# Reviewing a minibinder for a heme-degrading domain-containing protein

A loop proline sits among hydrophobic and charged side chains at this site on the target, a heme-degrading domain-containing protein from Microbacteriaceae.

Target sequence: MFTLDDIDAQLDELQFETFDQEAAYALGTLAAEIVRERELALAVQIVIGDHIVYKAALGGVEEQTTSWLRRKSNVAKREKTASLAVRLREEAAGNELEINDEFAVSGGSFPLIVGGEIIGTITGSGEPDVVDHDVVTSALRSYLAN

Starting 70-residue minibinder: SFLDRVEEMNREEVQALLDYVKAEYGSLNTEPYRQAVEALEFAIEAMEEGRRFPLRYVRRRLKRLVAAAQ

Structure prediction before any mutation:
Amino acid sequence: MFTLDDIDAQLDELQFETFDQEAAYALGTLAAEIVRERELALAVQIVIGDHIVYKAALGGVEEQTTSWLRRKSNVAKREKTASLAVRLREEAAGNELEINDEFAVSGGSFPLIVGGEIIGTITGSGEPDVVDHDVVTSALRSYLAN
Amino acid sequence: SFLDRVEEMNREEVQALLDYVKAEYGSLNTEPYRQAVEALEFAIEAMEEGRRFPLRYVRRRLKRLVAAAQ
Repeated sequence: MFTLDDIDAQLDELQFETFDQEAAYALGTLAAEIVRERELALAVQIVIGDHIVYKAALGGVEEQTTSWLRRKSNVAKREKTASLAVRLREEAAGNELEINDEFAVSGGSFPLIVGGEIIGTITGSGEPDVVDHDVVTSALRSYLAN
Repeated sequence: SFLDRVEEMNREEVQALLDYVKAEYGSLNTEPYRQAVEALEFAIEAMEEGRRFPLRYVRRRLKRLVAAAQ
């Protein structure tokens, strides 16, 4: 159960001083470990810009998640916030959720923030969207606590 | 067993199941227990807000909890 205030706090907490492809591999591996430990069917993708620098599909997650990973990531990039925050905001406003070929307003994508700037996203897809969000934010927290 | 019924439960039934799970499994304080409670709480919150939450996911977490407790 995440409020917009909870997600704002996560955005303030979960930031990087630096982020490169080695960091993406380490973060992705932590996320994959969480997916396996929790026995989830979930795919994880990390992009820097549009460059996929990590991807894993675990627990028997279906091929259709590839489209969802990209479309959720596009929301987080465009809105400069977690895709779950966009879903909560749109529902509070009584708006229909934007789901089309390019965007999917659904939780699971979280911006990678370096020096106050969003350089990419970590995205999970395959379970309910709050579960996807919790996996990627848990991975971020675990990485940053090291 | 509640596992056979969970996907058809309403909010009151899901709340009663959450109370039961806490009473029967709370002393274990395991990861399956915490995930089952979290899933039930997500479902209740969604129902209170008029949103859909996949109760199949709740059933999967509960099944894992029951298996872990045996």

All structures and outcomes here are computed, not measured. The binder meets the target through helices 3 and 4 and their connecting loop. Each candidate modifies the template, meaning the best design so far.

## Candidate 1

Q35F, F42Q and E45Q alter helix 3, where Gln35 touches target Arg38, Phe42 target Met1 and Val130, and Glu45 target Met1. The candidate underperforms the template in silico. Phe35 and Gln45 keep their partners, but Gln42 only grazes the target, suggesting lost hydrophobic packing.

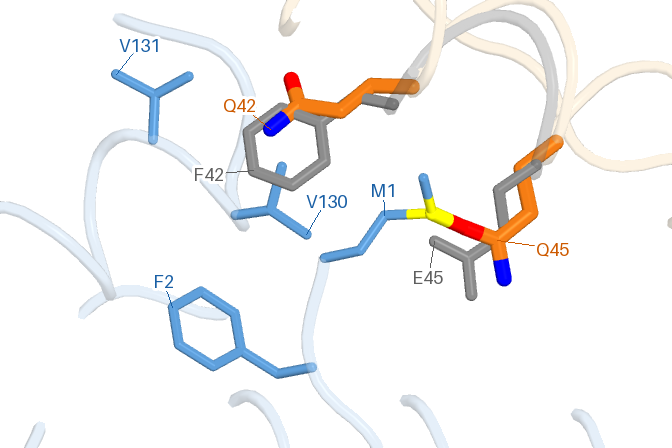
F42Q and E45Q near target Met1 and Val130, with old side chains gray, new ones orange and target residues blue. The close-ups each come from a single predicted structure, whose polar contacts are dashed; the text goes by what most predictions agree on, which may be fewer bonds.

## Candidate 2

E41Q and E45D change two glutamates resting on target Met1, while Y57I replaces a helix 4 tyrosine covering target Glu127, Pro128 and Val131. Binding is predicted to diminish sharply. No reliable pose emerges, perhaps because isoleucine cannot span the surface that the ring covers.

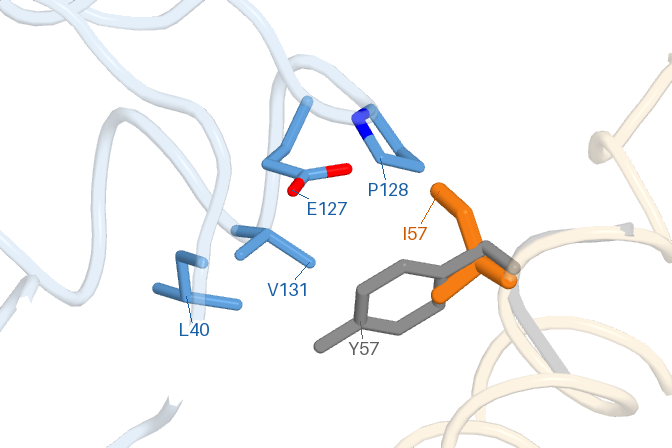
Y57I beside target Glu127, Pro128 and Val131.

## Candidate 3

E45D shortens the acid on target Met1; E49A and A67R change helical positions without steady contacts. In silico, this candidate outperforms the template and replaces it. Asp45 hydrogen-bonds to the backbone of target Met1, and Arg67 forms a salt bridge with target Glu39. Either could explain the gain.

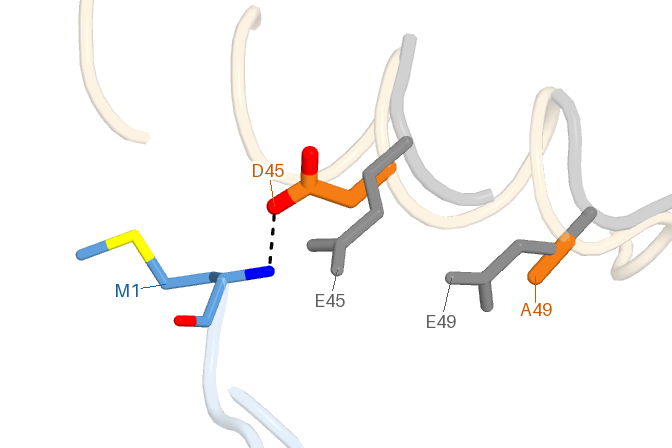
E45D and E49A, with target Met1.

## Candidate 4

Q35N shortens the side chain against target Arg38. In the loop, R51K changes the salt-bridge partner of target Glu91, and F53R replaces a ring on target Pro128. The combination underperforms heavily in silico and cannot be placed confidently. Charged arginine may be a poor substitute for a ring against proline.

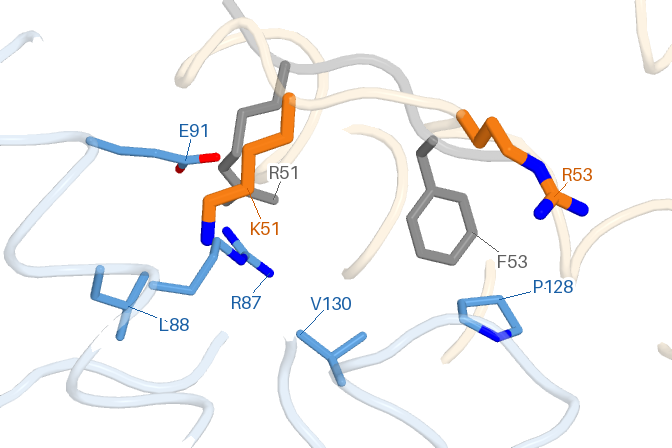
R51K and F53R near target Arg87, Glu91 and Pro128.

## Candidate 5

E31Y, F53L and R61S replace, respectively, a glutamate grazing target Arg38, the ring on target Pro128 and an arginine hydrogen-bonded to the backbone of target Arg38 and Glu39. Together they are predicted to diminish binding greatly. The pose becomes uncertain, possibly through losing both the ring and those bonds.

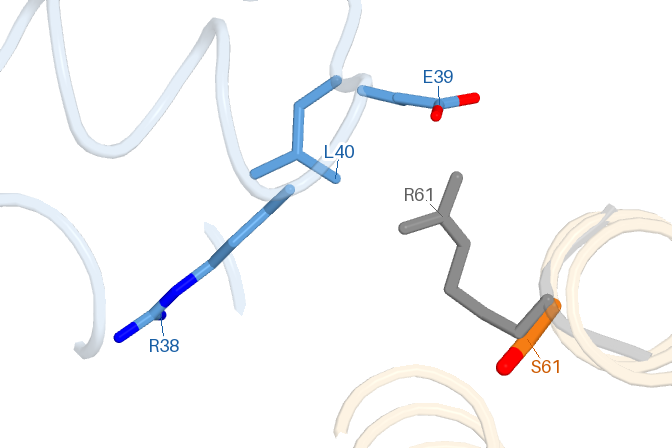
R61S beside target Arg38, Glu39 and Leu40.

## Candidate 6

E38W removes an acid near target Asp134, P54Q a loop proline against target Pro128, and R61D the arginine bonded to the target backbone. The candidate underperforms by a wide margin in silico, with no dependable pose. Tryptophan may crowd the interface, and Asp61 may repel target Glu39.

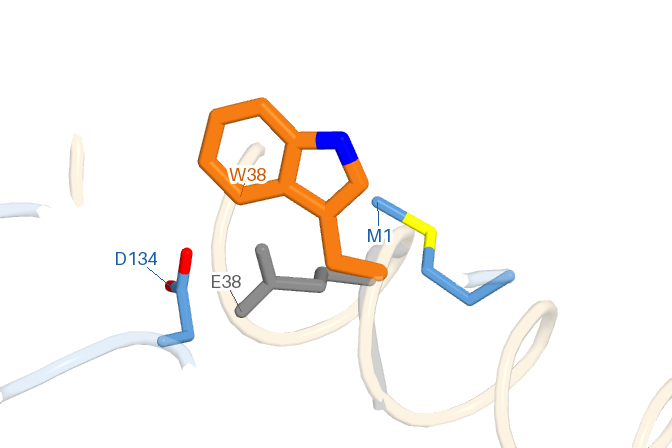
E38W near target Met1 and Asp134.

## Candidate 7

E38Q neutralizes the acid near target Asp134, R56K changes a position without steady contacts, and R61Q replaces the backbone-bonding arginine. These changes are predicted to boost binding and are carried forward. Gln38 hydrogen-bonds to target Asp134, plausibly turning repulsion into attraction. Gln61 only brushes the target, so arginine there is dispensable in this combination.

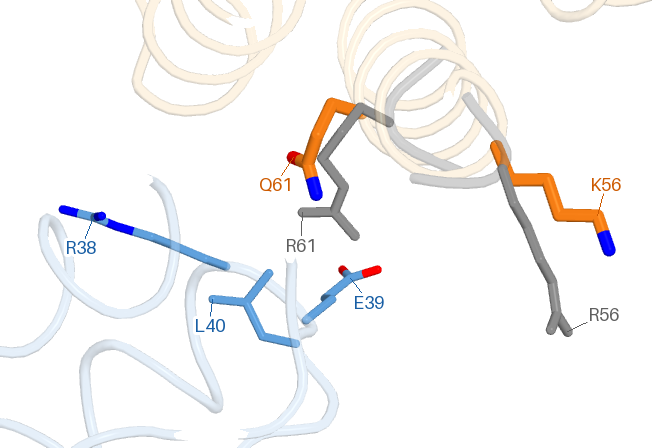
R61Q and R56K, with target Arg38, Glu39 and Leu40.

## Candidate 8

P54V and Y57N replace two residues lying against target Pro128, and R60N removes a helix 4 salt bridge to target Glu127. Predicted binding diminishes steeply. No convincing pose remains, probably because the short asparagines supply neither broad packing nor positive charge.

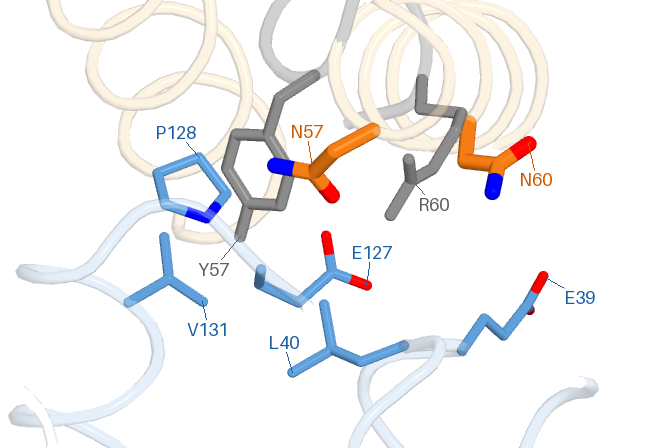
Y57N and R60N near target Glu127, Pro128 and Val131.

## Candidate 9

E41R reverses a charge grazing target Met1. F42V removes the ring against target Met1, Phe2, Val130 and Val131, and F53P the ring on target Pro128. This set substantially underperforms in silico. Val42 touches target Pro128 instead, while Arg41 and Pro53 lack steady contacts; reduced aromatic packing is a likely cause.

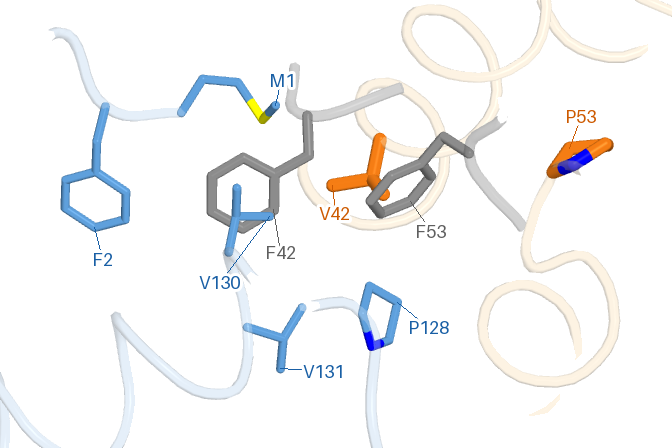
F42V and F53P near target Phe2, Pro128 and Val130.

## Candidate 10

K22R changes a noncontacting helix 2 position, D45Q the aspartate bonded to target Met1, and Q61A a glutamine skimming target Arg38 and Leu40. The changes are predicted to diminish binding. Arg22 and Ala61 make no steady contact. Gln45 still touches target Met1 but loses the backbone hydrogen bond, which may explain the decline.

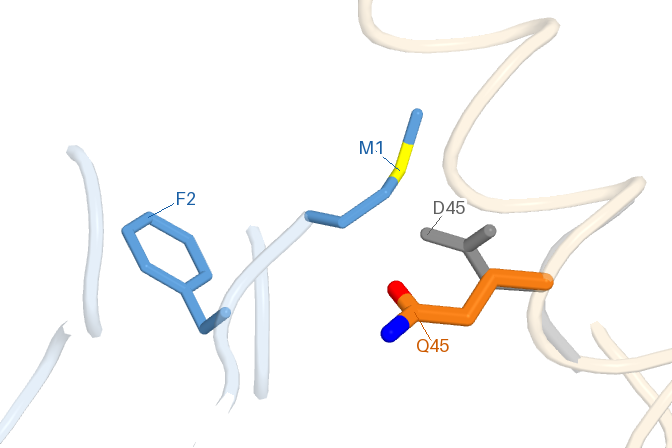
D45Q beside target Met1 and Phe2.

## Candidate 11

V14L in helix 2 and N29D in a loop change noncontacting positions, while Q35S trims the side chain against target Arg38. The result outperforms in silico and becomes the template. Ser35 scarcely reaches its partner, and Leu14 and Asp29 gain none, so the contacts do not explain the improvement.

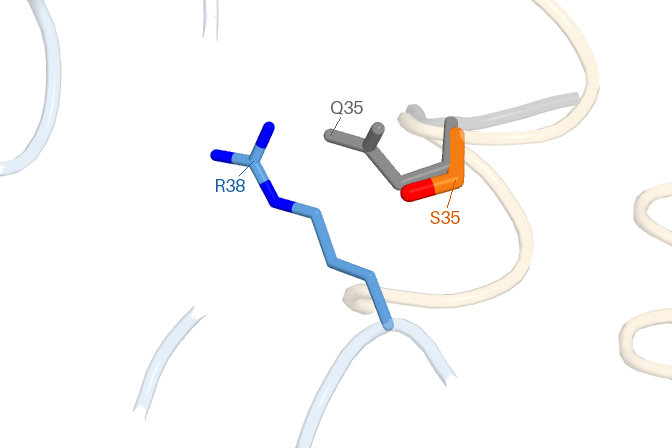
Q35S beside target Arg38.

## Candidate 12

R51K changes the partner of target Glu91, and Q61L a glutamine grazing target Arg38. R64N removes a helix 4 arginine that bonds to the backbone of target Glu37 and pairs with target Glu39. In silico, the candidate underperforms severely. The binder shifts, with Leu61 against target Arg38. Neither Lys51 nor Asn64 keeps its salt bridge, a likely cost.

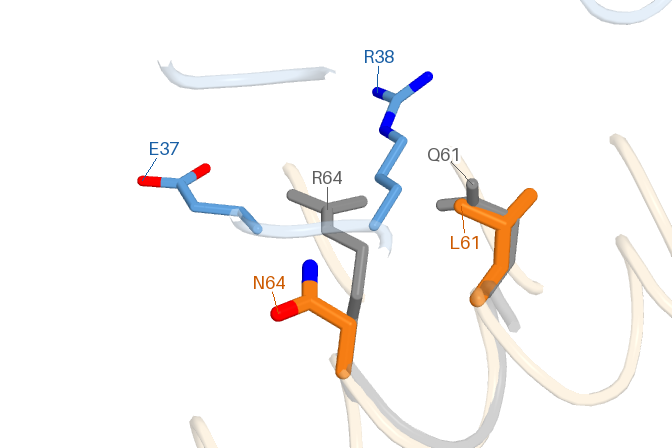
R64N and Q61L near target Glu37 and Arg38.

## Candidate 13

Along helix 3, E31D shortens the acid against target Glu37 and Arg38, S35Q replaces the serine grazing target Arg38, and Q38L removes the amide bonded to target Asp134. Binding is predicted to diminish. Gln35 regains its packing, but Asp31 and Leu38 make little contact. Leucine's inability to keep the hydrogen bond may contribute, as may binder Arg64 losing its salt bridge.

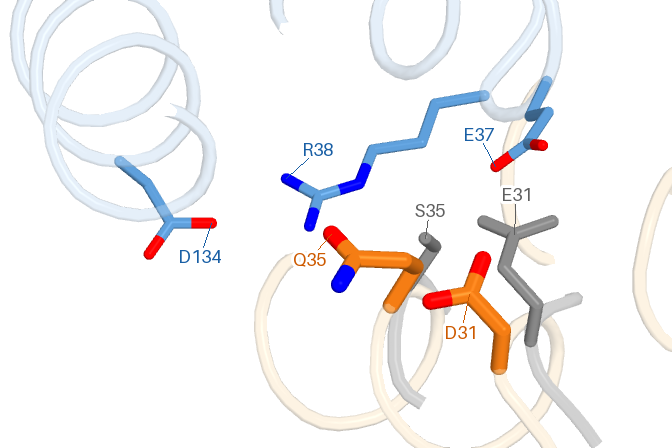
E31D and S35Q near target Glu37 and Arg38.

## Candidate 14

P54W enlarges the residue on target Pro128, while R60L and R67H replace arginines paired with target Glu127 and Glu39. The trio greatly underperforms in silico and yields no trustworthy pose. Added loop bulk and lost positive charge are both plausible causes.

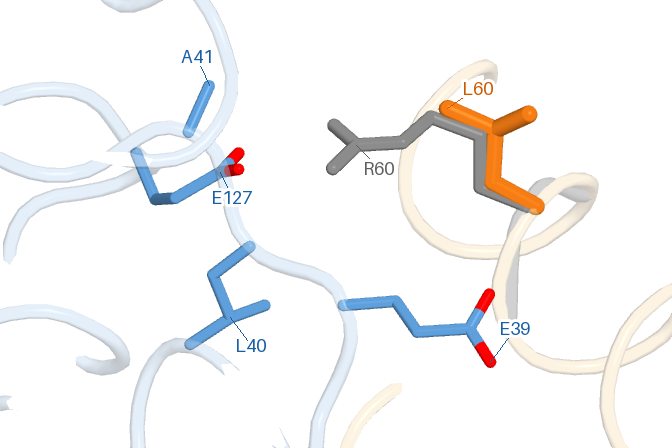
R60L near target Glu39 and Glu127.

## Candidate 15

F42Y adds a hydroxyl to the ring on target Phe2, Val130 and Val131. P54T replaces the proline on target Pro128, and R64E reverses a charge paired with target Glu39. These changes are predicted to diminish binding drastically. In a shifted pose, Tyr42 hydrogen-bonds to target Asp129, while Thr54 and Glu64 disengage. Repulsion from target Glu39 may help displace the binder.

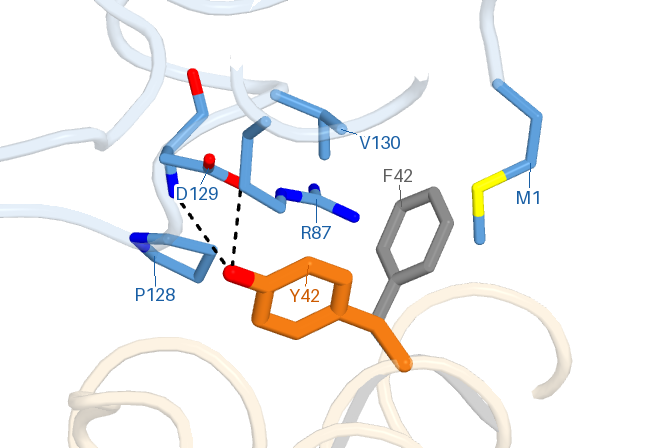
F42Y beside target Pro128, Asp129 and Val130.

## Candidate 16

E31L replaces the acid against target Glu37 and Arg38, F53I the ring on target Pro128, and R60H the arginine linking target Glu127 to the backbone of target Glu39. The candidate strongly underperforms in silico. Its placement is uncertain, perhaps because histidine lacks arginine's reach and charge, and isoleucine lacks a flat face.

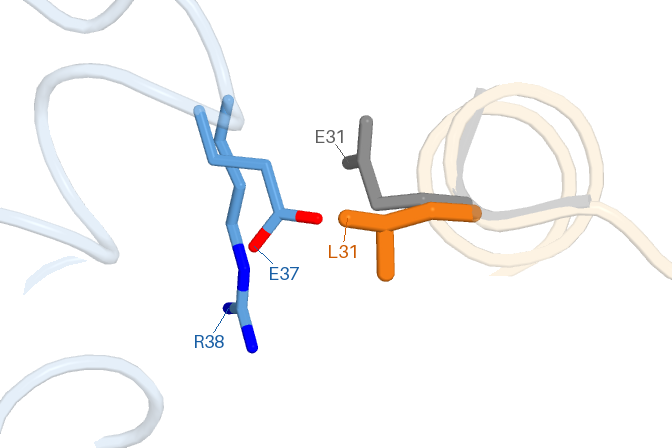
E31L beside target Glu37 and Arg38.

## The resulting design

Candidate 11 is the overall best and far outperforms the start in silico. It carries V14L, N29D, Q35S, E38Q, E45D, E49A, R56K, R61Q and A67R.

Final sequence: SFLDRVEEMNREELQALLDYVKAEYGSLDTEPYRSAVQALEFAIDAMEAGRRFPLKYVRRQLKRLVRAAQ

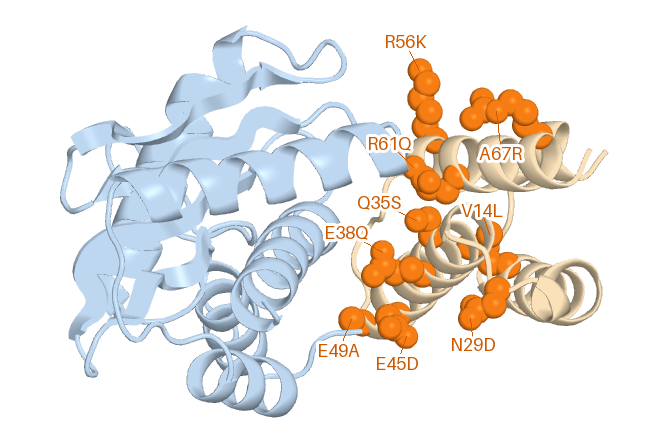
The final complex, with the target pale blue, the binder pale orange and side chains that differ from the start as orange spheres.

## What this target wants

Every change comes in a group, so individual roles are inferred. The predictions favor a core of binder rings: Phe42 against target Phe2, Val130 and Val131, with Phe53, Pro54 and Tyr57 around target Pro128.

Around that core, they favor long, positive side chains facing acids: binder Arg51 for target Glu91, Arg60 for target Glu127, and Arg64 and Arg67 for target Glu39. They also favor a neutral amide at binder position 38 for target Asp134, and a short aspartate at 45 for the backbone of target Met1. Binder positions 35 and 61 tolerate serine and glutamine, respectively, despite making little contact.

The predictions disfavor replacing the core rings, shortening or reversing the salt-bridging arginines, and giving up the hydrogen bonds at binder positions 38 and 45.